# Mutating a minibinder against an Atopobiaceae flavin reductase

Target, flavin reductase from Atopobiaceae: MKKIVFIIGSGRKNSFNKTLSQVAAKALEGKAEIEVVDVLDVPLLNQDEEFPAPEGVQKVRDAVMAADGVWLFTPEYNYSIPGTVKNILDWLSRPLTSDYEKKSETAIAGKVVTASGVGGRNKTAGSLAVVKQQFLALHTKPVEPFNGFSLPVTAWTEGTWEPEPEVHEAIAQQAEDFLAAL

Starting binder: VREKFSSDEEFDAFKALVERGREALAAGDDAAAVDAFLEALSLGSLGPVKRNFQEEQGARPDPLDLLEVIEAL

Computed backbone of the complex, before any changes:
């Protein structure tokens, strides 16, 4: 069975992008094994402390290296990606060892990747564009489209979101396309 | 929407802030629009709405998203 790592860009308990990831998890049920990584346990990248890697970084690297693919779910903070997303991608760009005699291997290079997001009226298009740029710079194999969605008014007023049938349909198609590329 | 406020004075302040935000948008001053709309959402029982926006979009939410939600109240 294929293994997929979920990275959820918001660490808060009731994030809408966590809810979006649960739609994707339902679409993958019985088709892939899912591991959700904890972005809050990944310290800020500091090259002075890169080796040995911090425990939270090692856990993410181990999960990503063992996975067939990675699916990133991101909000759009201040018209860009969250600091948590930038930081985890920065760590995933770093070589796995300080041994300069080895090729500069990273945990995520060559991995099949995709992304989705939910937010305001621009449907996280800004953050997803940055994610695409980052995925390409990290030498991954992106599966597009990266589906973005807008929240209904009731999500903003009530703090909860029941994803619409159109969200389920788009995510199920993305999951099918993602699985086919693994 | 009046029921979300403790007094007519508070509701009047809310409406004035919303109108100030609309005027700022018409003038192309998105920063002033966001300021006015967030201040409006700090009144009455609307704090949770303000928090949801700031948690989801950051310190300076999209003023058109703010206005759409305010108008649906």
């Amino acid at each position: 069975m294929k293994k997929i790592v979920f990275i959820i860009g918001s660490g808060r308990k009731n994030s809408f992008n966590k809810t979006l990831s649960q739609v994707a998890a339902k679409a993958l049920e019985g088709k892939a094994e899912i591991e959700v990584v904890d972005v809050l346990d990944v310290p800020l990248l500091n090259q002075d402390e890169e080796f040995p890697a911090p425990e939270g970084v090692q856990k993410v690297r181990d999960a990503v290296m063992a996975a067939d693919g990675v699916w990133l779910f991101t909000p759009e903070y201040n018209y860009s990606i969250p600091g948590t997303v930038k930081n985890i991608l920065d760590w995933l760009s770093r070589p796995l060892t300080s041994d300069y005699e080895k090729k500069s291997e990273t945990a995520i290079a060559g991995k099949v990747v995709t992304a989705s997001g939910v937010g305001g009226r621009n449907k996280t298009a800004g953050s997803l564009a940055v994610v695409k740029q980052q995925f390409l710079a990290l030498h991954t194999k992106p599966v597009e489209p990266f589906n973005g969605f807008s929240l209904p008014v009731t999500a903003w007023t009530e703090g909860t979101w029941e994803p619409e049938p159109e969200v389920h349909e788009a995510i199920a198609q993305q999951a099918e396309d993602f699985l086919a590329a693994l | 929407v009046r029921e979300k406020f403790s007094s007519d004075e508070e509701f009047d302040a809310f409406k004035a802030l919303v109108e100030r935000g609309r005027e700022a948008l018409a003038a192309g001053d998105d920063a002033a629009a966001v300021d006015a709309f967030l201040e409006a959402l700090s009144l009455g029982s609307l704090g949770p709405v303000k928090r949801n926006f700031q948690e989801e979009q950051g310190a300076r939410p999209d003023p058109l998203d703010l206005l759409e939600v305010i108008e649906a109240l």

All structures and outcomes here were predicted by a model rather than measured, and real binding may differ.

## N52D and L73F

The variant carrying N52D and L73F was a poorer predicted binder than the starting design, which remained the parent. Binder N52, in helix 3, had hydrogen bonded to the backbone of target W156, while the terminal L73 grazed target T157. Aspartate lacks asparagine's hydrogen bond donor, a possible cause, but the variant could not be placed reliably on the target.

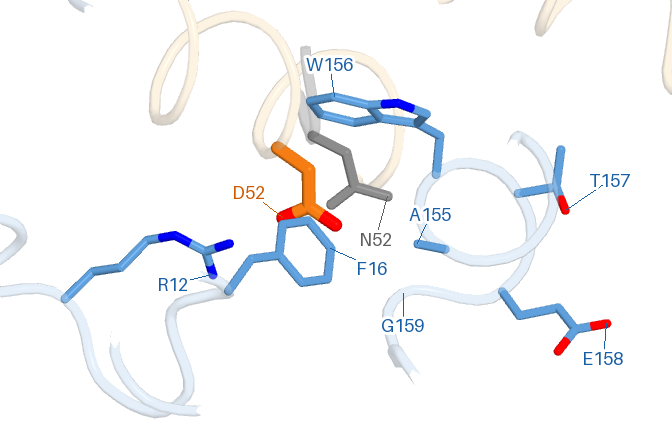
N52D near target W156 and T157, with the old side chain gray, the new one orange and target residues blue. These views use one predicted model apiece and draw its polar contacts as dashes; the text counts only contacts that most of the models share.

## F53K and A59M

With F53K and A59M, the design was predicted to bind far worse. In the parent, F53 in helix 3 lay against target W156, and loop residue A59 made a backbone hydrogen bond to target N78. No reliable complex emerged. Trading an aromatic partner of tryptophan for a charge was plausibly costly, although methionine may have contributed.

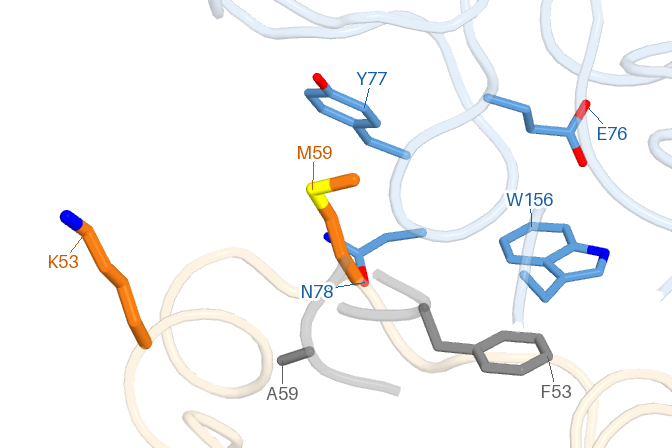
F53K and A59M, laid onto the parent's pose, near target N78 and W156.

## E56K and L64F

E56K with L64F brought a large predicted loss. Binder E56 had formed a salt bridge with target R12, hydrogen bonded to N17 and touched F16 and W156. Binder L64, in helix 4, had rested on target R121. Lysine would probably repel R12, but the variant's placement was too uncertain to show this.

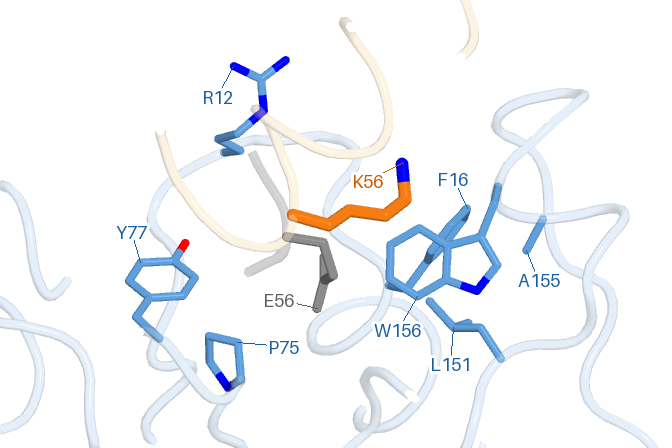
E56K among target R12, F16 and W156.

## E55N and A72H

The E55N and A72H variant ranked higher and became the parent. Binder N55 still touched target R12 but gave up glutamate's salt bridge, so that charge pair was dispensable. In helix 4, H72 packed against target V153, which alanine had scarcely reached. Either mutation could have supplied the gain.

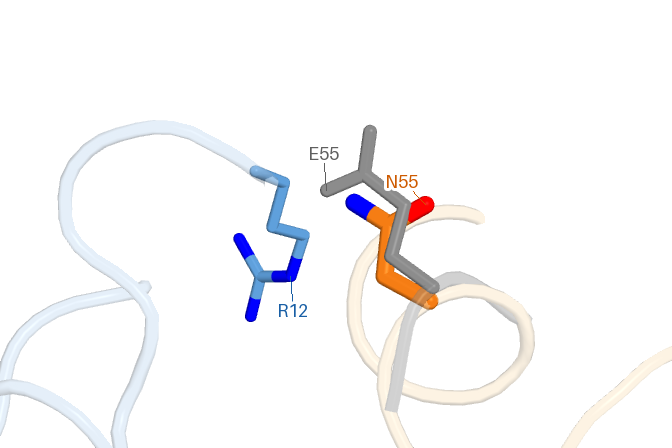
E55N beside target R12.

## G47Q and R60Q

Together, G47Q and R60Q were expected to enhance affinity, and both were kept. Binder loop residue R60 had only brushed target N78 and Y79, whereas Q60 made a backbone hydrogen bond to Y79. Position 47 had no persistent target contact before or after, though replacing glycine may have steadied helix 3.

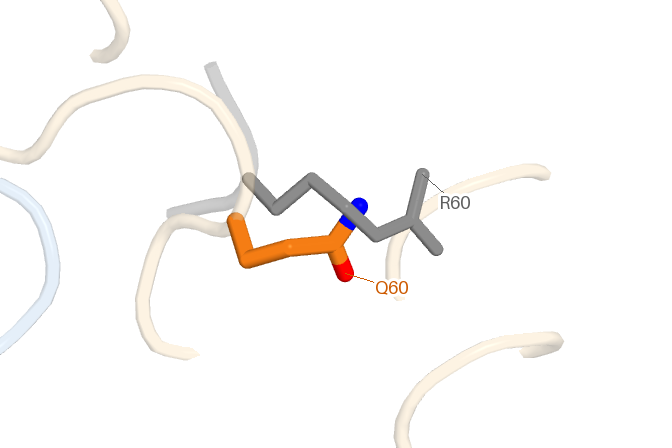
R60Q, with no target residue close enough to draw.

## Q57M and L64Q

Q57M and L64Q left predicted binding essentially unchanged, so the parent stayed. Binder M57 preserved glutamine's main-chain hydrogen bond with target N78 and its packing against W156. Binder Q64 stayed against target R121 and added hydrogen bonds to it, showing that extra bonds need not improve a design.

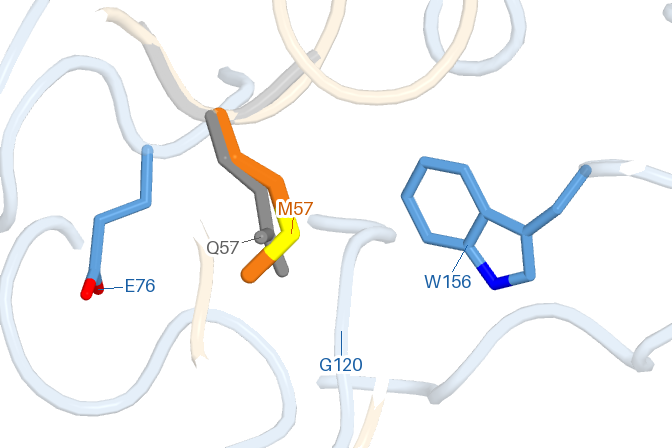
Q57M near target E76, G120 and W156.

## V49T and D65W

The variant combining V49T and D65W ranked far lower. Binder V49 had contacted target T157, while D65 sat against target G120 and R121 and hydrogen bonded to the latter's backbone. Tryptophan may have been too bulky there, or threonine too polar at 49; no dependable complex was available to distinguish these explanations.

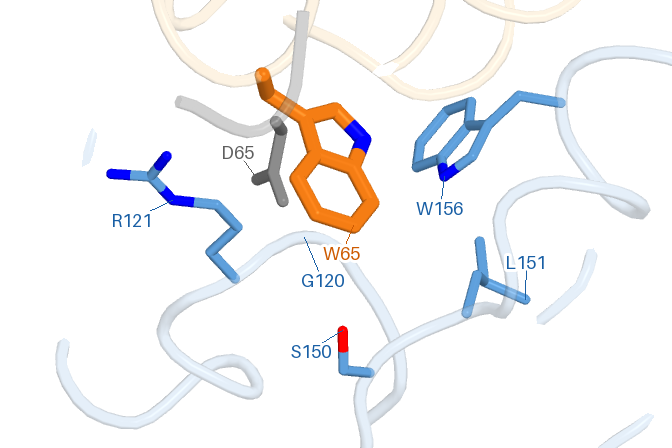
D65W near target G120 and R121.

## V49Q and L73Q

Introducing V49Q and L73Q gave a much poorer predicted binder. Both glutamines kept their predecessors' contacts with target T157, and binder L64 and D65 even gained polar interactions with target R121. The contacts did not explain the loss, although both mutations removed hydrophobic side chains that may have supported the binder's fold.

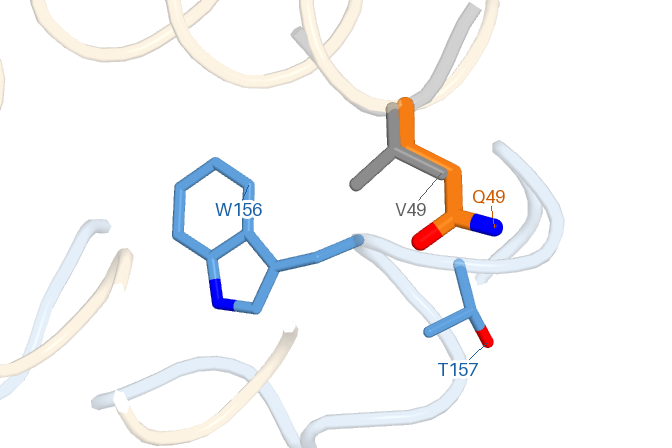
V49Q beside target W156 and T157.

## Q57L and G58N

Q57L and G58N were expected to reduce affinity sharply. Binder L57 touched target G119 and W156 but lost the main-chain bond with N78, and N58 now leaned on target Y77. Binder A59 and Q60 lost their backbone bonds to target N78 and Y79, and binder V69 left target V153. Branched leucine or the loss of flexible glycine probably shifted the binder's loop, at a cost that new bonds to target R121 did not repay.

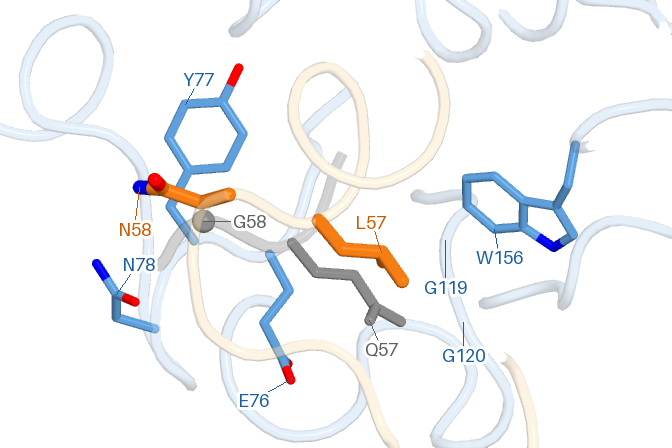
Q57L and G58N near target Y77, N78, G119 and W156.

## E56V and L64D

The pair E56V and L64D produced a predicted loss. Binder V56 packed against target F16, L151 and W156 but could not form glutamate's salt bridge with R12. Binder D64 kept contact with target R121, and new polar interactions appeared at target R121 and N78. As with E56K, the result suggested that the negative charge at 56 mattered, though both variants also altered position 64.

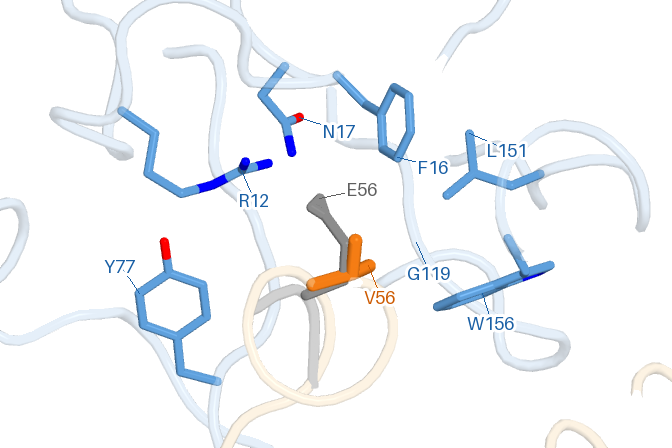
E56V among target R12, F16, L151 and W156.

## V49A and A59Q

With V49A and A59Q, the variant was predicted to bind much worse. Binder Q59 retained the backbone bond to target N78, and Q60 gained one, but the smaller A49 only skimmed target W156 and T157. Lost packing at 49 was a plausible cause, although a penalty from Q59 could not be excluded.

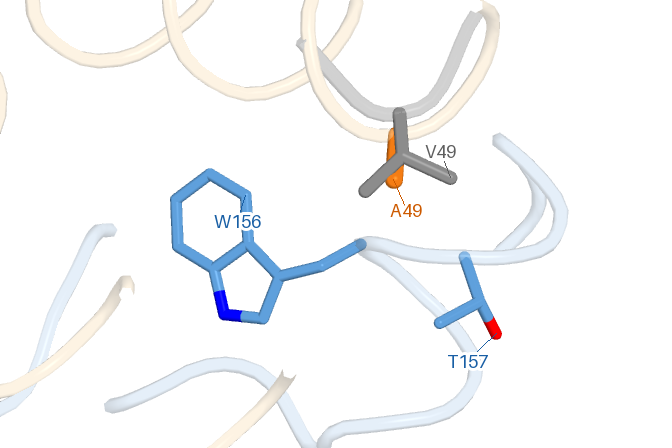
V49A beside target W156 and T157.

## V69M and H72F

A large predicted loss followed V69M and H72F. In the parent's helix 4, V69 had lain against target V153 and W156, and H72 against V153. The larger replacements may have crowded this patch, but the model found no convincing arrangement for the variant.

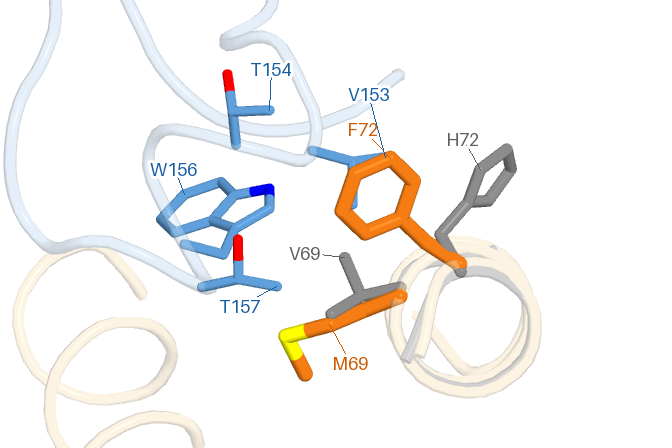
V69M and H72F near target V153 and W156.

## V69A and H72A

V69A and H72A ranked about level with the parent and were not adopted. Binder A69 made only light contact, yet A72 still packed against target V153. Binder L73 settled onto target T157, and L64 and D65 gained bonds to target R121. This patch seemed to accommodate smaller side chains more readily than larger ones.

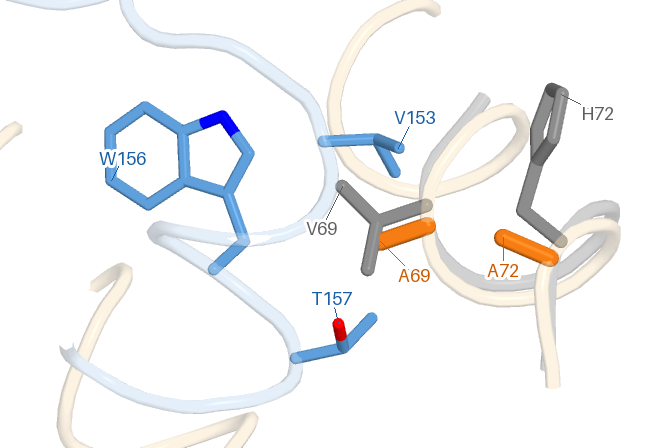
V69A and H72A near target V153, W156 and T157.

## R51D and Q57M

R51D with Q57M gave a better predicted binder, which became the parent. Binder M57 kept its contacts with target N78 and W156 and also reached G120. Binder E56 regained its hydrogen bond to target N17, and L64 added a backbone bond to target R121. Position 51 made no lasting target contact with either residue, so any effect of reversing its charge was presumably indirect. Because Q57M had brought no gain alongside L64Q, methionine alone could not be credited.

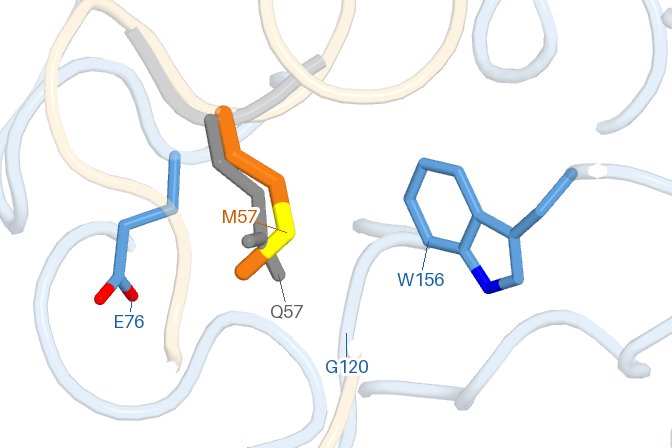
Q57M near target E76, G120 and W156.

## N55W and L73S

The N55W and L73S variant ranked far below the new parent. Binder N55 had rested against target R12, and L73 had lightly touched target T157. Excess bulk at 55 or lost hydrophobicity at 73 might have been responsible, but the new contacts could not be modelled with confidence.

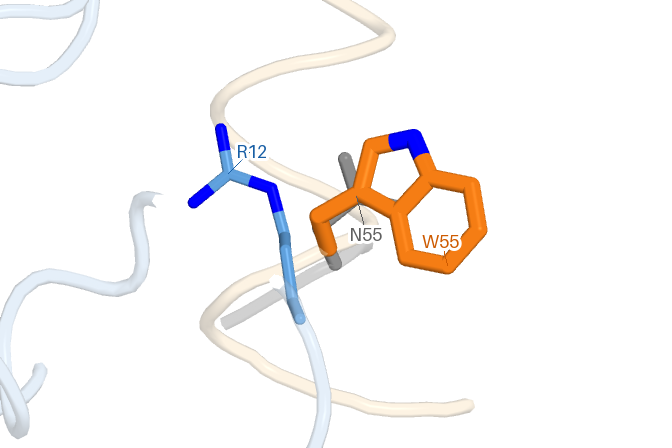
N55W beside target R12.

## G58L and D62K

G58L and D62K were expected to reduce affinity greatly. In the parent's loop, G58 had grazed target N78, and D62 had lain against target R121. The variant had no well-defined binding position. Lysine may have repelled the arginine, while leucine may have strained a turn suited to glycine.

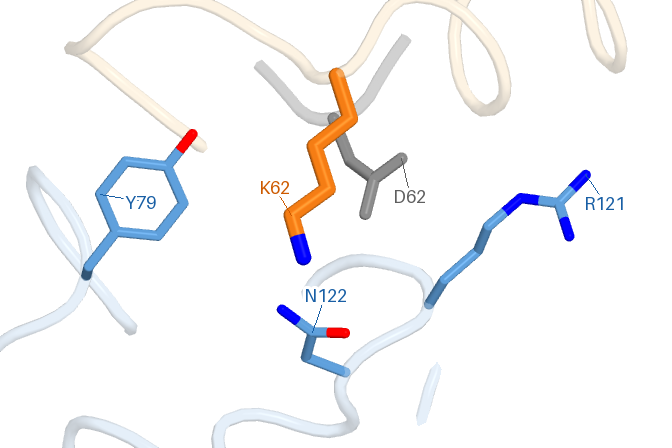
D62K near target Y79, R121 and N122.

## The final design and the target's preferences

The best design carried G47Q, R51D, E55N, Q57M, R60Q and A72H. It ranked far higher than the start, and its interface was confidently predicted.

Final binder: VREKFSSDEEFDAFKALVERGREALAAGDDAAAVDAFLEALSLGSLQPVKDNFQNEMGAQPDPLDLLEVIEHL

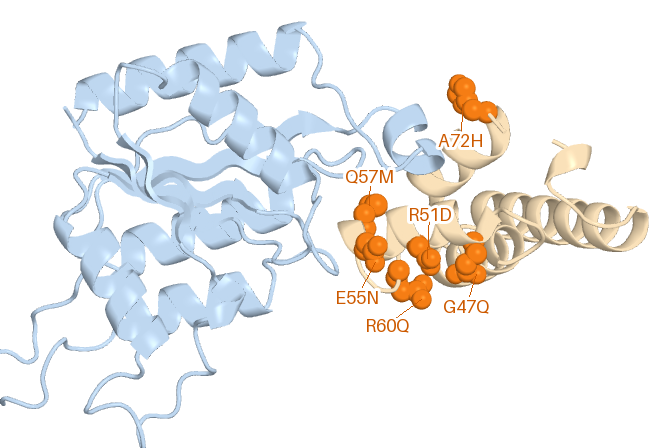
The final complex, with the target pale blue, the binder pale orange and side chains that differ from the start as orange spheres.

The predictions favored a binder that surrounded target W156 with an aromatic F53, an unbranched methionine or glutamine at 57 and a small hydrophobic residue at 69, while an amide at 52 bonded to the tryptophan's backbone. They also favored valine at 49 against target T157, glutamate at 56 facing target R12, and acidic residues at 62, 65 and 68 around target R121. Backbone hydrogen bonds from binder positions 57, 59 and 60 held target N78 and Y79, probably helped by glycine at 58.

Because mutations came in pairs, the individual cautions remained inferences. The predictions disfavored positive charge at binder positions 53, 56 and 62, added bulk at 55, 65 and the 69/72 pair, and replacement of V49 or G58. Extra bonds to target R121 did not make up for disturbing the rest of the interface.